# Designing a minibinder for an Agaricomycetes acyl carrier protein

The binder covers a largely helical surface of an acyl carrier protein from Agaricomycetes, where exposed leucine, valine and methionine side chains lie among aspartates and glutamates.

Target sequence: MSLFRFAARTSALSRAAWSVRSVPRAFVPRAGYASSSGLSKDSIQTRIFDVLKGYEKIDPTKVLTPTASFAKDLGLDSLDAVEVVMAVEEEFSIEIPDAEADAIQSVDQAVDYIAKTPEAH

Starting binder, 88 residues: SFEEKVKALTAKLIEVFNRALKNYVKMQVQAVIDIIEAAGGKMSEAEILEEIELALEAIERYYLKLVRRLLRTFFREYDKLYQAYLNQ

Computed backbone of the complex, before any changes:
């Protein structure tokens, strides 16, 4: 769980060194306007794989594929998926509306959502 | 059976809530430690306390969002089980 380190680093203590992408959304206005050229899908996918590799219930011997289903391929139930989507929100510094978060059930669905989200970074 | 499936769903909710609560407490403690270490004796007590308060507020908002989504998902799954039971 790394949300806390990002929160602490975006506080007044880090003002002199402030340039880190880890600023929590709650403490900083939205990071301005993402360009239409946003993040590449390849970079988004790699970062999502890293998030998944850090999740305690993921079998480390599972090969992560671009279309891996959270339930079918990774053995995550609907409640586990809540935690995974929360971690993706933190990784890309976005807030996903609850209904859209519910609909994300695979790696490619998460990648597609992030690719379409201008404020993701 | 419906009862067995509800029992399993409830047991899973308890498991995830326990993990979420444990992580919430870890985040709070780590926030305090990290802020004190980053201050390095260069900040007043008032400045340190303000940073801690801001961090704890952010951690609380994250935890409440997680709880809300967990409960939303639990009741949605429960409703699916109940609808399946009514149709058998």

The binder's first helix meets the target around D77, L79, D80 and E83, while its second runs across V82 and M86 and reaches E89, D98 and D102. All structures and outcomes here are computed, not measured. Each variant mutates the incumbent, meaning the best binder so far.

## Variant 1

L to I at position 49 and V to R at position 67 together make the design more likely to bind, by the model. Neither second-helix position holds a steady target contact before or after. Binder M27 and Y62 newly rest against target F6, so the benefit may be indirect. Both mutations are carried forward.

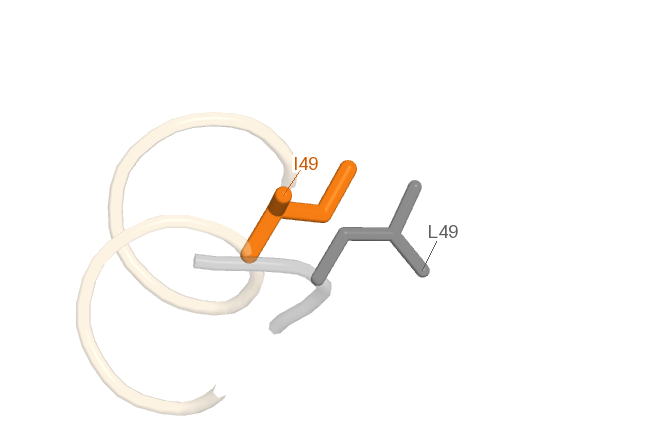
L to I at position 49, old side chain gray and new orange, with no target residue (blue in close-ups) near enough to draw. Only one of the repeated predictions is pictured each time, with dashes for its possible hydrogen bonds; some don't hold up in repeat predictions, and the text doesn't count them.

## Variant 2

R to E at position 76 leaves predicted binding about the same. This second-helix arginine forms a salt bridge with target D102, whereas glutamate puts like charges together. The pose shifts and binder K22 pairs with target E56, which may compensate. The incumbent stays.

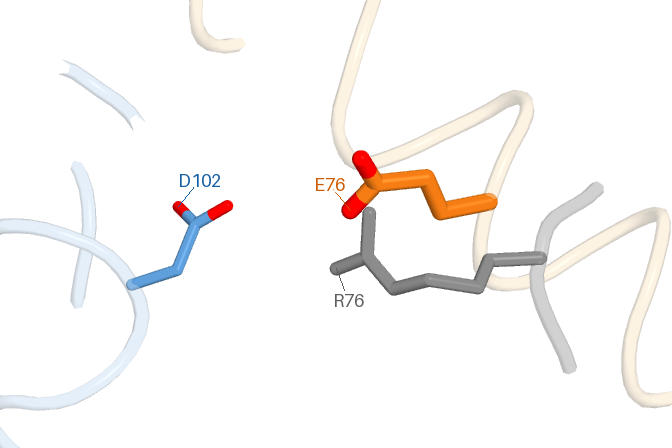
R to E at position 76, beside target D102.

## Variant 3

With F to Y at position 74, the model finds binding about as likely as before. Either ring only grazes target L79 from the second helix, so the added hydroxyl seems to have little to act on. The mutation is dropped.

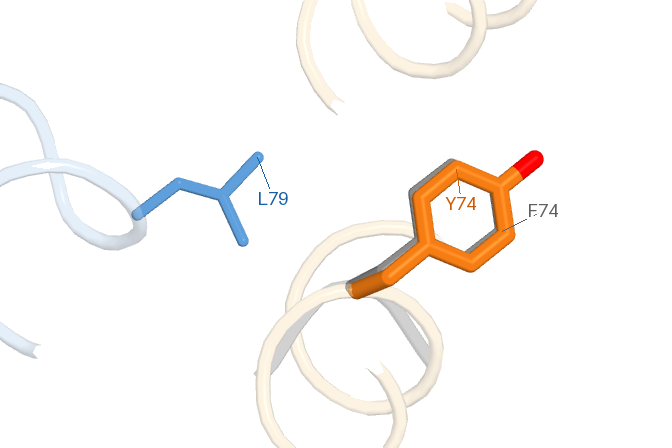
F to Y at position 74, beside target L79.

## Variant 4

A to I at position 20 and R to Y at position 69 make binding far less likely in the model. On the second helix, R69 forms salt bridges with target E89 and D98 and a hydrogen bond to the backbone of target I96. Tyrosine preserves the packing against target V82 and M86 but loses those polar links. On the first helix, isoleucine presses on target E83, which alanine only brushes, and the pose shifts.

Losing a positive charge between acids is a plausible cause, although added bulk at position 20 may contribute. Neither mutation is kept.

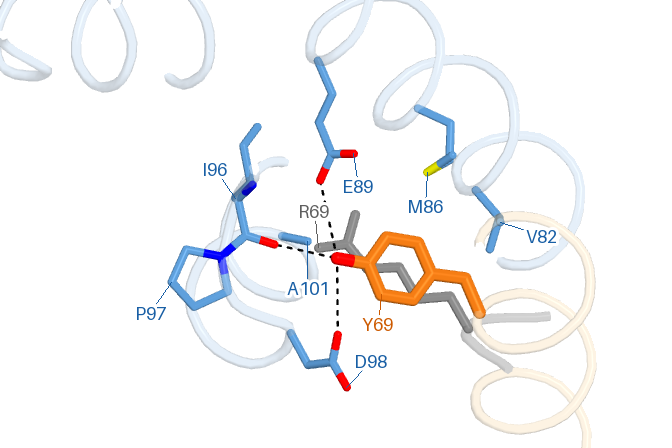
R to Y at position 69, with target residues including V82, M86, E89, I96 and D98.

## Variant 5

The model rates R to H at position 69, with R to N at position 76, as less likely to bind. Histidine, shorter and mostly neutral, touches target M86 but gives up V82, E89, I96 and D98. Asparagine loses target D102. Because position 76 tolerates even charge reversal, the loss of R69 is the likelier cause. The incumbent retains both arginines.

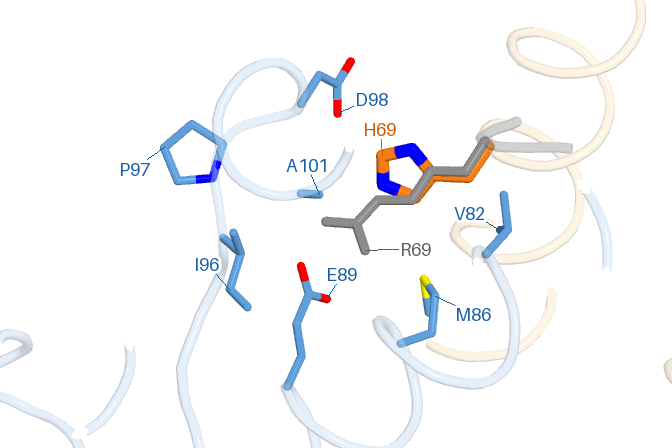
R to H at position 69, with target residues including M86, E89, I96 and D98.

## Variant 6

K to E at position 26 and A to E at position 38 make little difference to predicted binding. Both lie on the first helix, and their only direct contact, a faint one from A38 to target L13, disappears. The pose shifts and binder M27 and Y62 leave target F6, suggesting that this packing is dispensable. The incumbent stands.

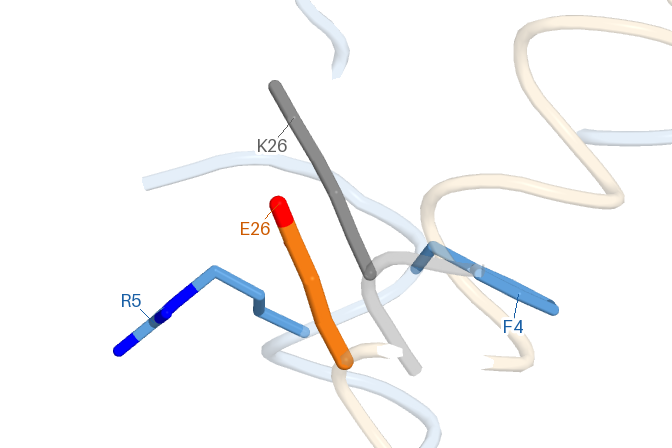
K to E at position 26, near target F4 and R5.

## Variant 7

Combining K to F at position 12 with Q to K at position 30 gives a design far less likely to bind, by the model. On the first helix, K12 lies against target L79 and forms salt bridges with D77 and D80, despite the nearby positive charge of target K57. Phenylalanine cannot pair with acids and scarcely reaches this patch. Position 30 also loses its packing on target F4, and the pose moves. The lost salt bridges probably matter, but the two effects are not separated. Both mutations are discarded.

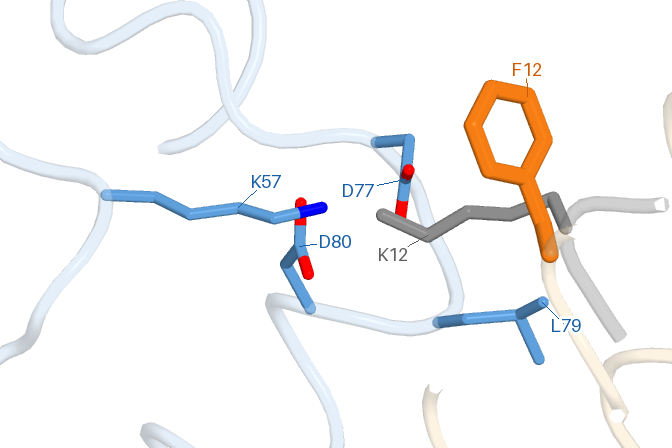
K to F at position 12, with target K57, D77, L79 and D80.

## Variant 8

After I to K at position 14, the modelled likelihood of binding is essentially unchanged. Neither side chain at this first-helix site steadily contacts the target, so the new charge apparently finds no partner. The incumbent keeps isoleucine.

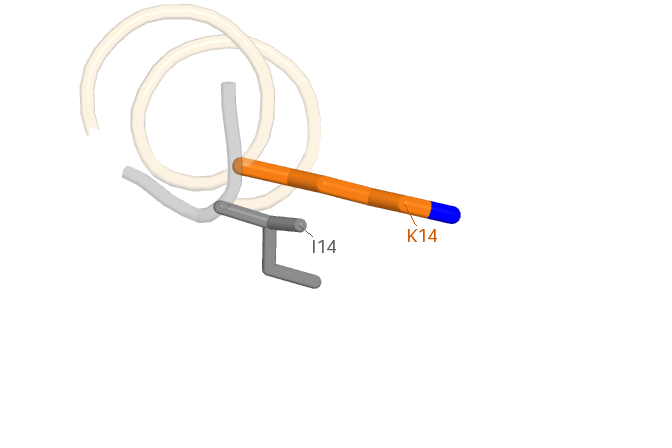
I to K at position 14, with no target residue near enough to draw.

## Variant 9

Y to S at position 62 and K to F at position 65 lower the predicted likelihood of binding. On the second helix, Y62 covers target F6 and M86, whereas the small serine only skims M86 and E90. Phenylalanine at 65 keeps target M86 and reaches E95, but forfeits lysine's salt bridge with E89. The pose shifts, and binder R69 leaves M86. Reduced cover of the methionine, the lost charge or both could be responsible, and the pair is rejected.

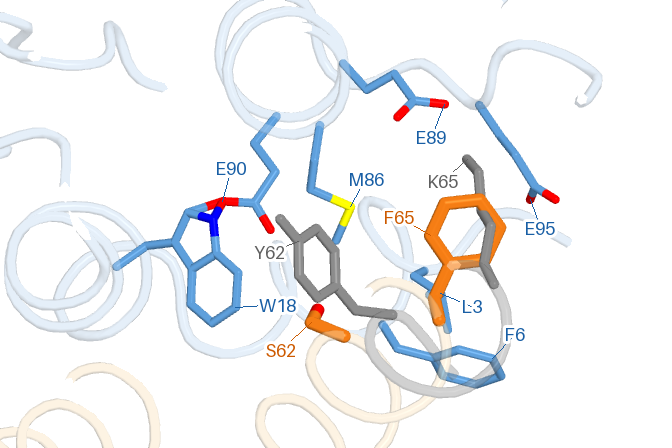
Y to S at position 62 and K to F at position 65, with target residues including F6, M86, E89, E90 and E95.

## Variant 10

With L to E at position 56, the design is more likely to bind, by the model. Leucine at this second-helix site has no steady contact, and glutamate only brushes target L3, which hardly explains the gain. The pose shifts, however: binder V16, A20 and Y24 settle against target L79, E83 and E90, respectively, while binder M27 and Y62 leave target F6. The benefit may come from this reseating of the first helix. This variant becomes the incumbent.

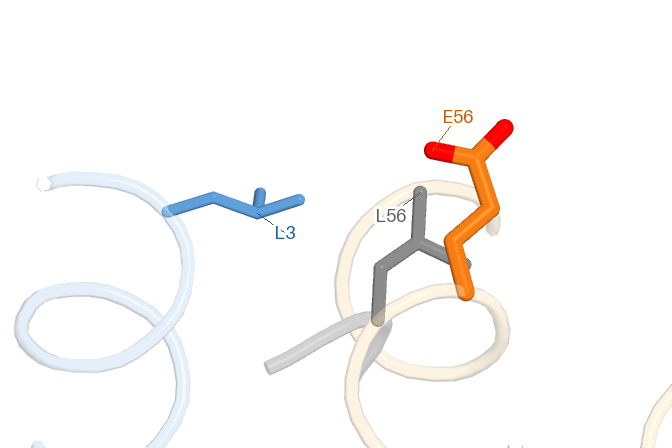
L to E at position 56, near target L3.

## Variant 11

E to Y at position 60 and R to A at position 72 leave the design about as likely to bind in the model. These second-helix mutations remove E60's packing on target F4, along with R72's packing on target D98 and salt bridge with D102. Those contacts appear expendable, but the incumbent stays.

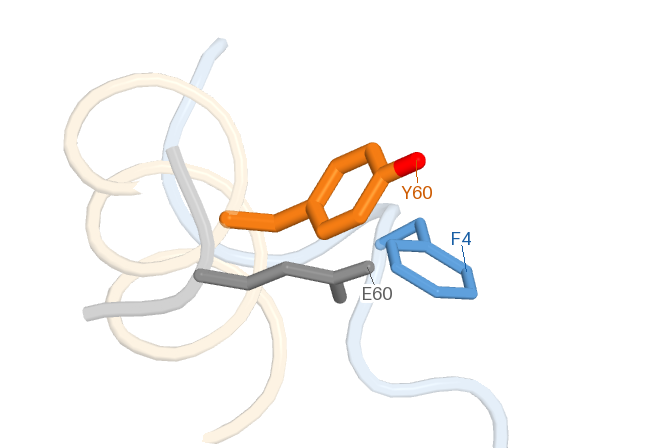
E to Y at position 60, near target F4.

## Variant 12

For L to N at position 54 with R to N at position 72, the prediction hardly moves. Position 54, on the second helix, trades glancing contacts with target A7 and T10 for one with R9. Asparagine at 72 loses the bridge to target D102, while binder R69 gains packing on target M86. The bridge again seems optional, and neither mutation is adopted.

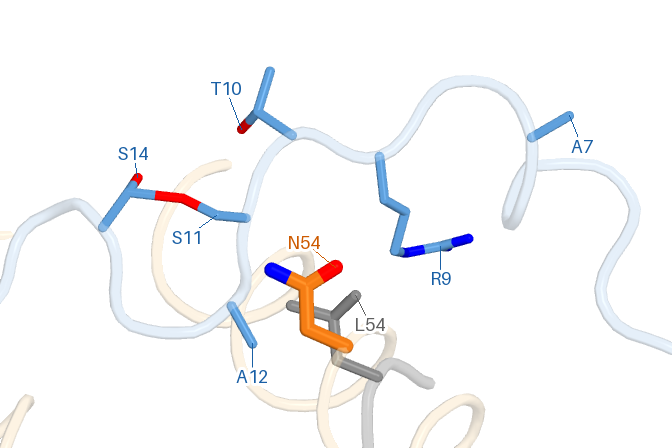
L to N at position 54, with target residues including A7, R9 and T10.

## Variant 13

A to L at position 20 and R to M at position 68 leave the design far less likely to bind, by the model. Alanine fits against target E83, yet the larger leucine barely meets it. Neutral methionine loses the packing and salt bridge that R68 makes with target D98 from the second helix. In the shifted pose, binder V16, Y24 and R69 lose target L79, E90 and V82, respectively.

Both variants that enlarge position 20 fare badly, hinting at limited room, but each also removes an arginine that pairs with D98. The incumbent is retained.

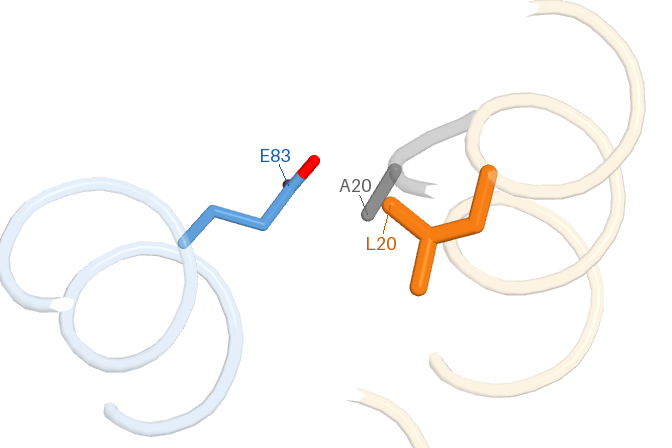
A to L at position 20, beside target E83, with the old binder laid onto the new pose.

## Variant 14

Pairing E to Y at position 60 with R to D at position 72 has no clear effect on predicted binding. Contact with target F4 is lost again, and aspartate gives up the D102 bridge and sits near the like charge of target D98. Binder R69 gains packing on target M86. Position 72 thus seems tolerant even of reversed charge. The incumbent stands.

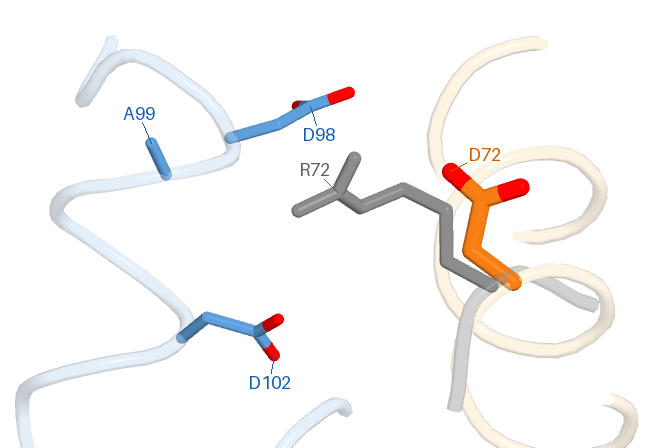
R to D at position 72, with target D98, A99 and D102.

## Variant 15

Y to L at position 24 makes binding less likely, according to the model. The first-helix tyrosine rests against target E90, whereas leucine finds no steady contact. The pose shifts and binder A20 leaves target E83. New packing by binder Y62 and R69 apparently fails to compensate. This single mutation suggests that tyrosine's reach helps seat the helix, and Y24 stays.

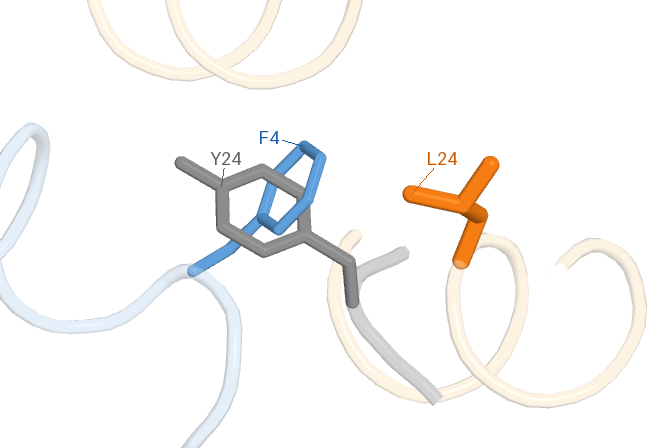
Y to L at position 24, near target F4, with the old binder laid onto the new pose.

## Variant 16

E to M at position 53 and K to L at position 65 give about the same modelled chance of binding. Position 53, on the second helix, has no steady contact either way. Leucine at 65 keeps the packing on target M86 without the E89 salt bridge, and the pose shifts. Variant 9 therefore probably suffers from losing Y62 or accommodating phenylalanine, more than from losing charge. The incumbent is unchanged.

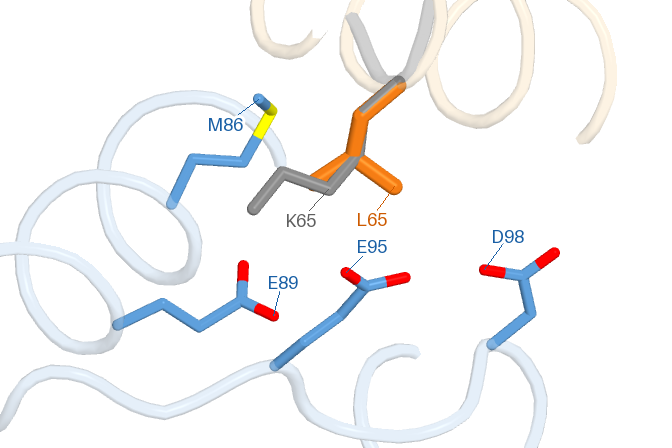
K to L at position 65, with target M86, E89, E95 and D98 and the old binder laid onto the new pose.

## Variant 17

E to L at position 50 leaves binding roughly as likely, by the model. Neither side chain steadily touches the target from this second-helix site. The pose shifts and binder E15 pairs with target K57, without evident benefit. The mutation is not kept.

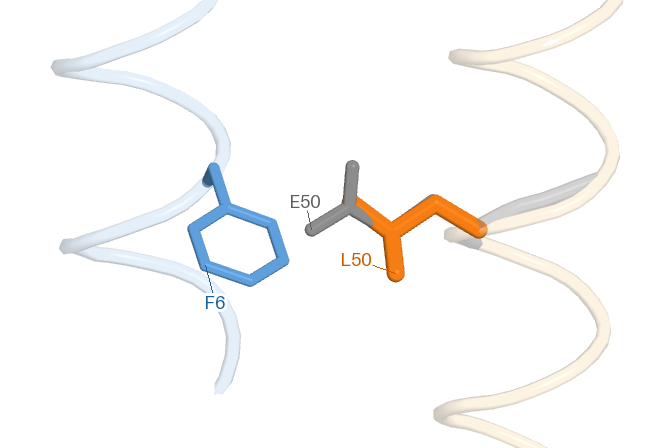
E to L at position 50, near target F6, with the old binder laid onto the new pose.

## What the target wants from a binder

The best design is variant 10, carrying L to I at position 49, L to E at position 56 and V to R at position 67. The model finds it far more likely to bind than the start and predicts its interface with confidence, although none of these residues steadily contacts the target.

Final sequence: SFEEKVKALTAKLIEVFNRALKNYVKMQVQAVIDIIEAAGGKMSEAEIIEEIELAEEAIERYYLKLRRRLLRTFFREYDKLYQAYLNQ

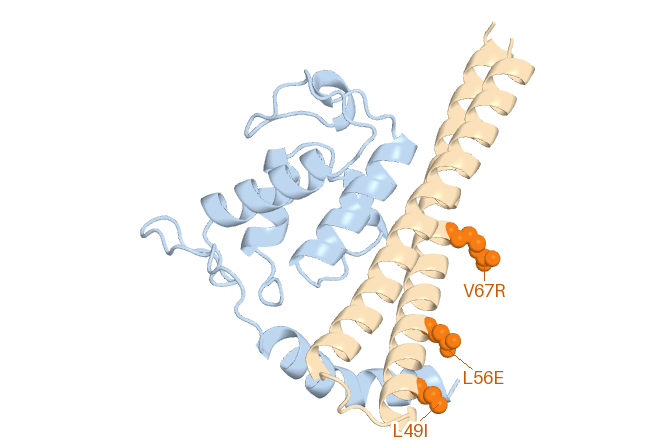
The final complex, target pale blue and binder pale orange, with side chains that differ from the start as orange spheres.

The predictions favor nonpolar packing bordered by positive charges. Binder L13, V16, Y62, L66, L70 and T73 cover target L79, V82 and M86, though of these only Y62 is tested. The best-supported charge is arginine at 69, reaching target E89, D98 and the I96 backbone. Lysine at 12, facing target D77 and D80, and arginine at 68, facing D98, also appear valuable, as does a small residue at 20, but that evidence comes from paired mutations. Tyrosine at 24, against target E90, is favored over leucine in a direct comparison.

The predictions argue against neutralizing binder positions 12, 68 and 69, enlarging 20, or shrinking 24 and 62. They tolerate losing the salt bridges at 65, 72 and 76, so a charge's location seems to matter more than its mere presence on this acidic surface.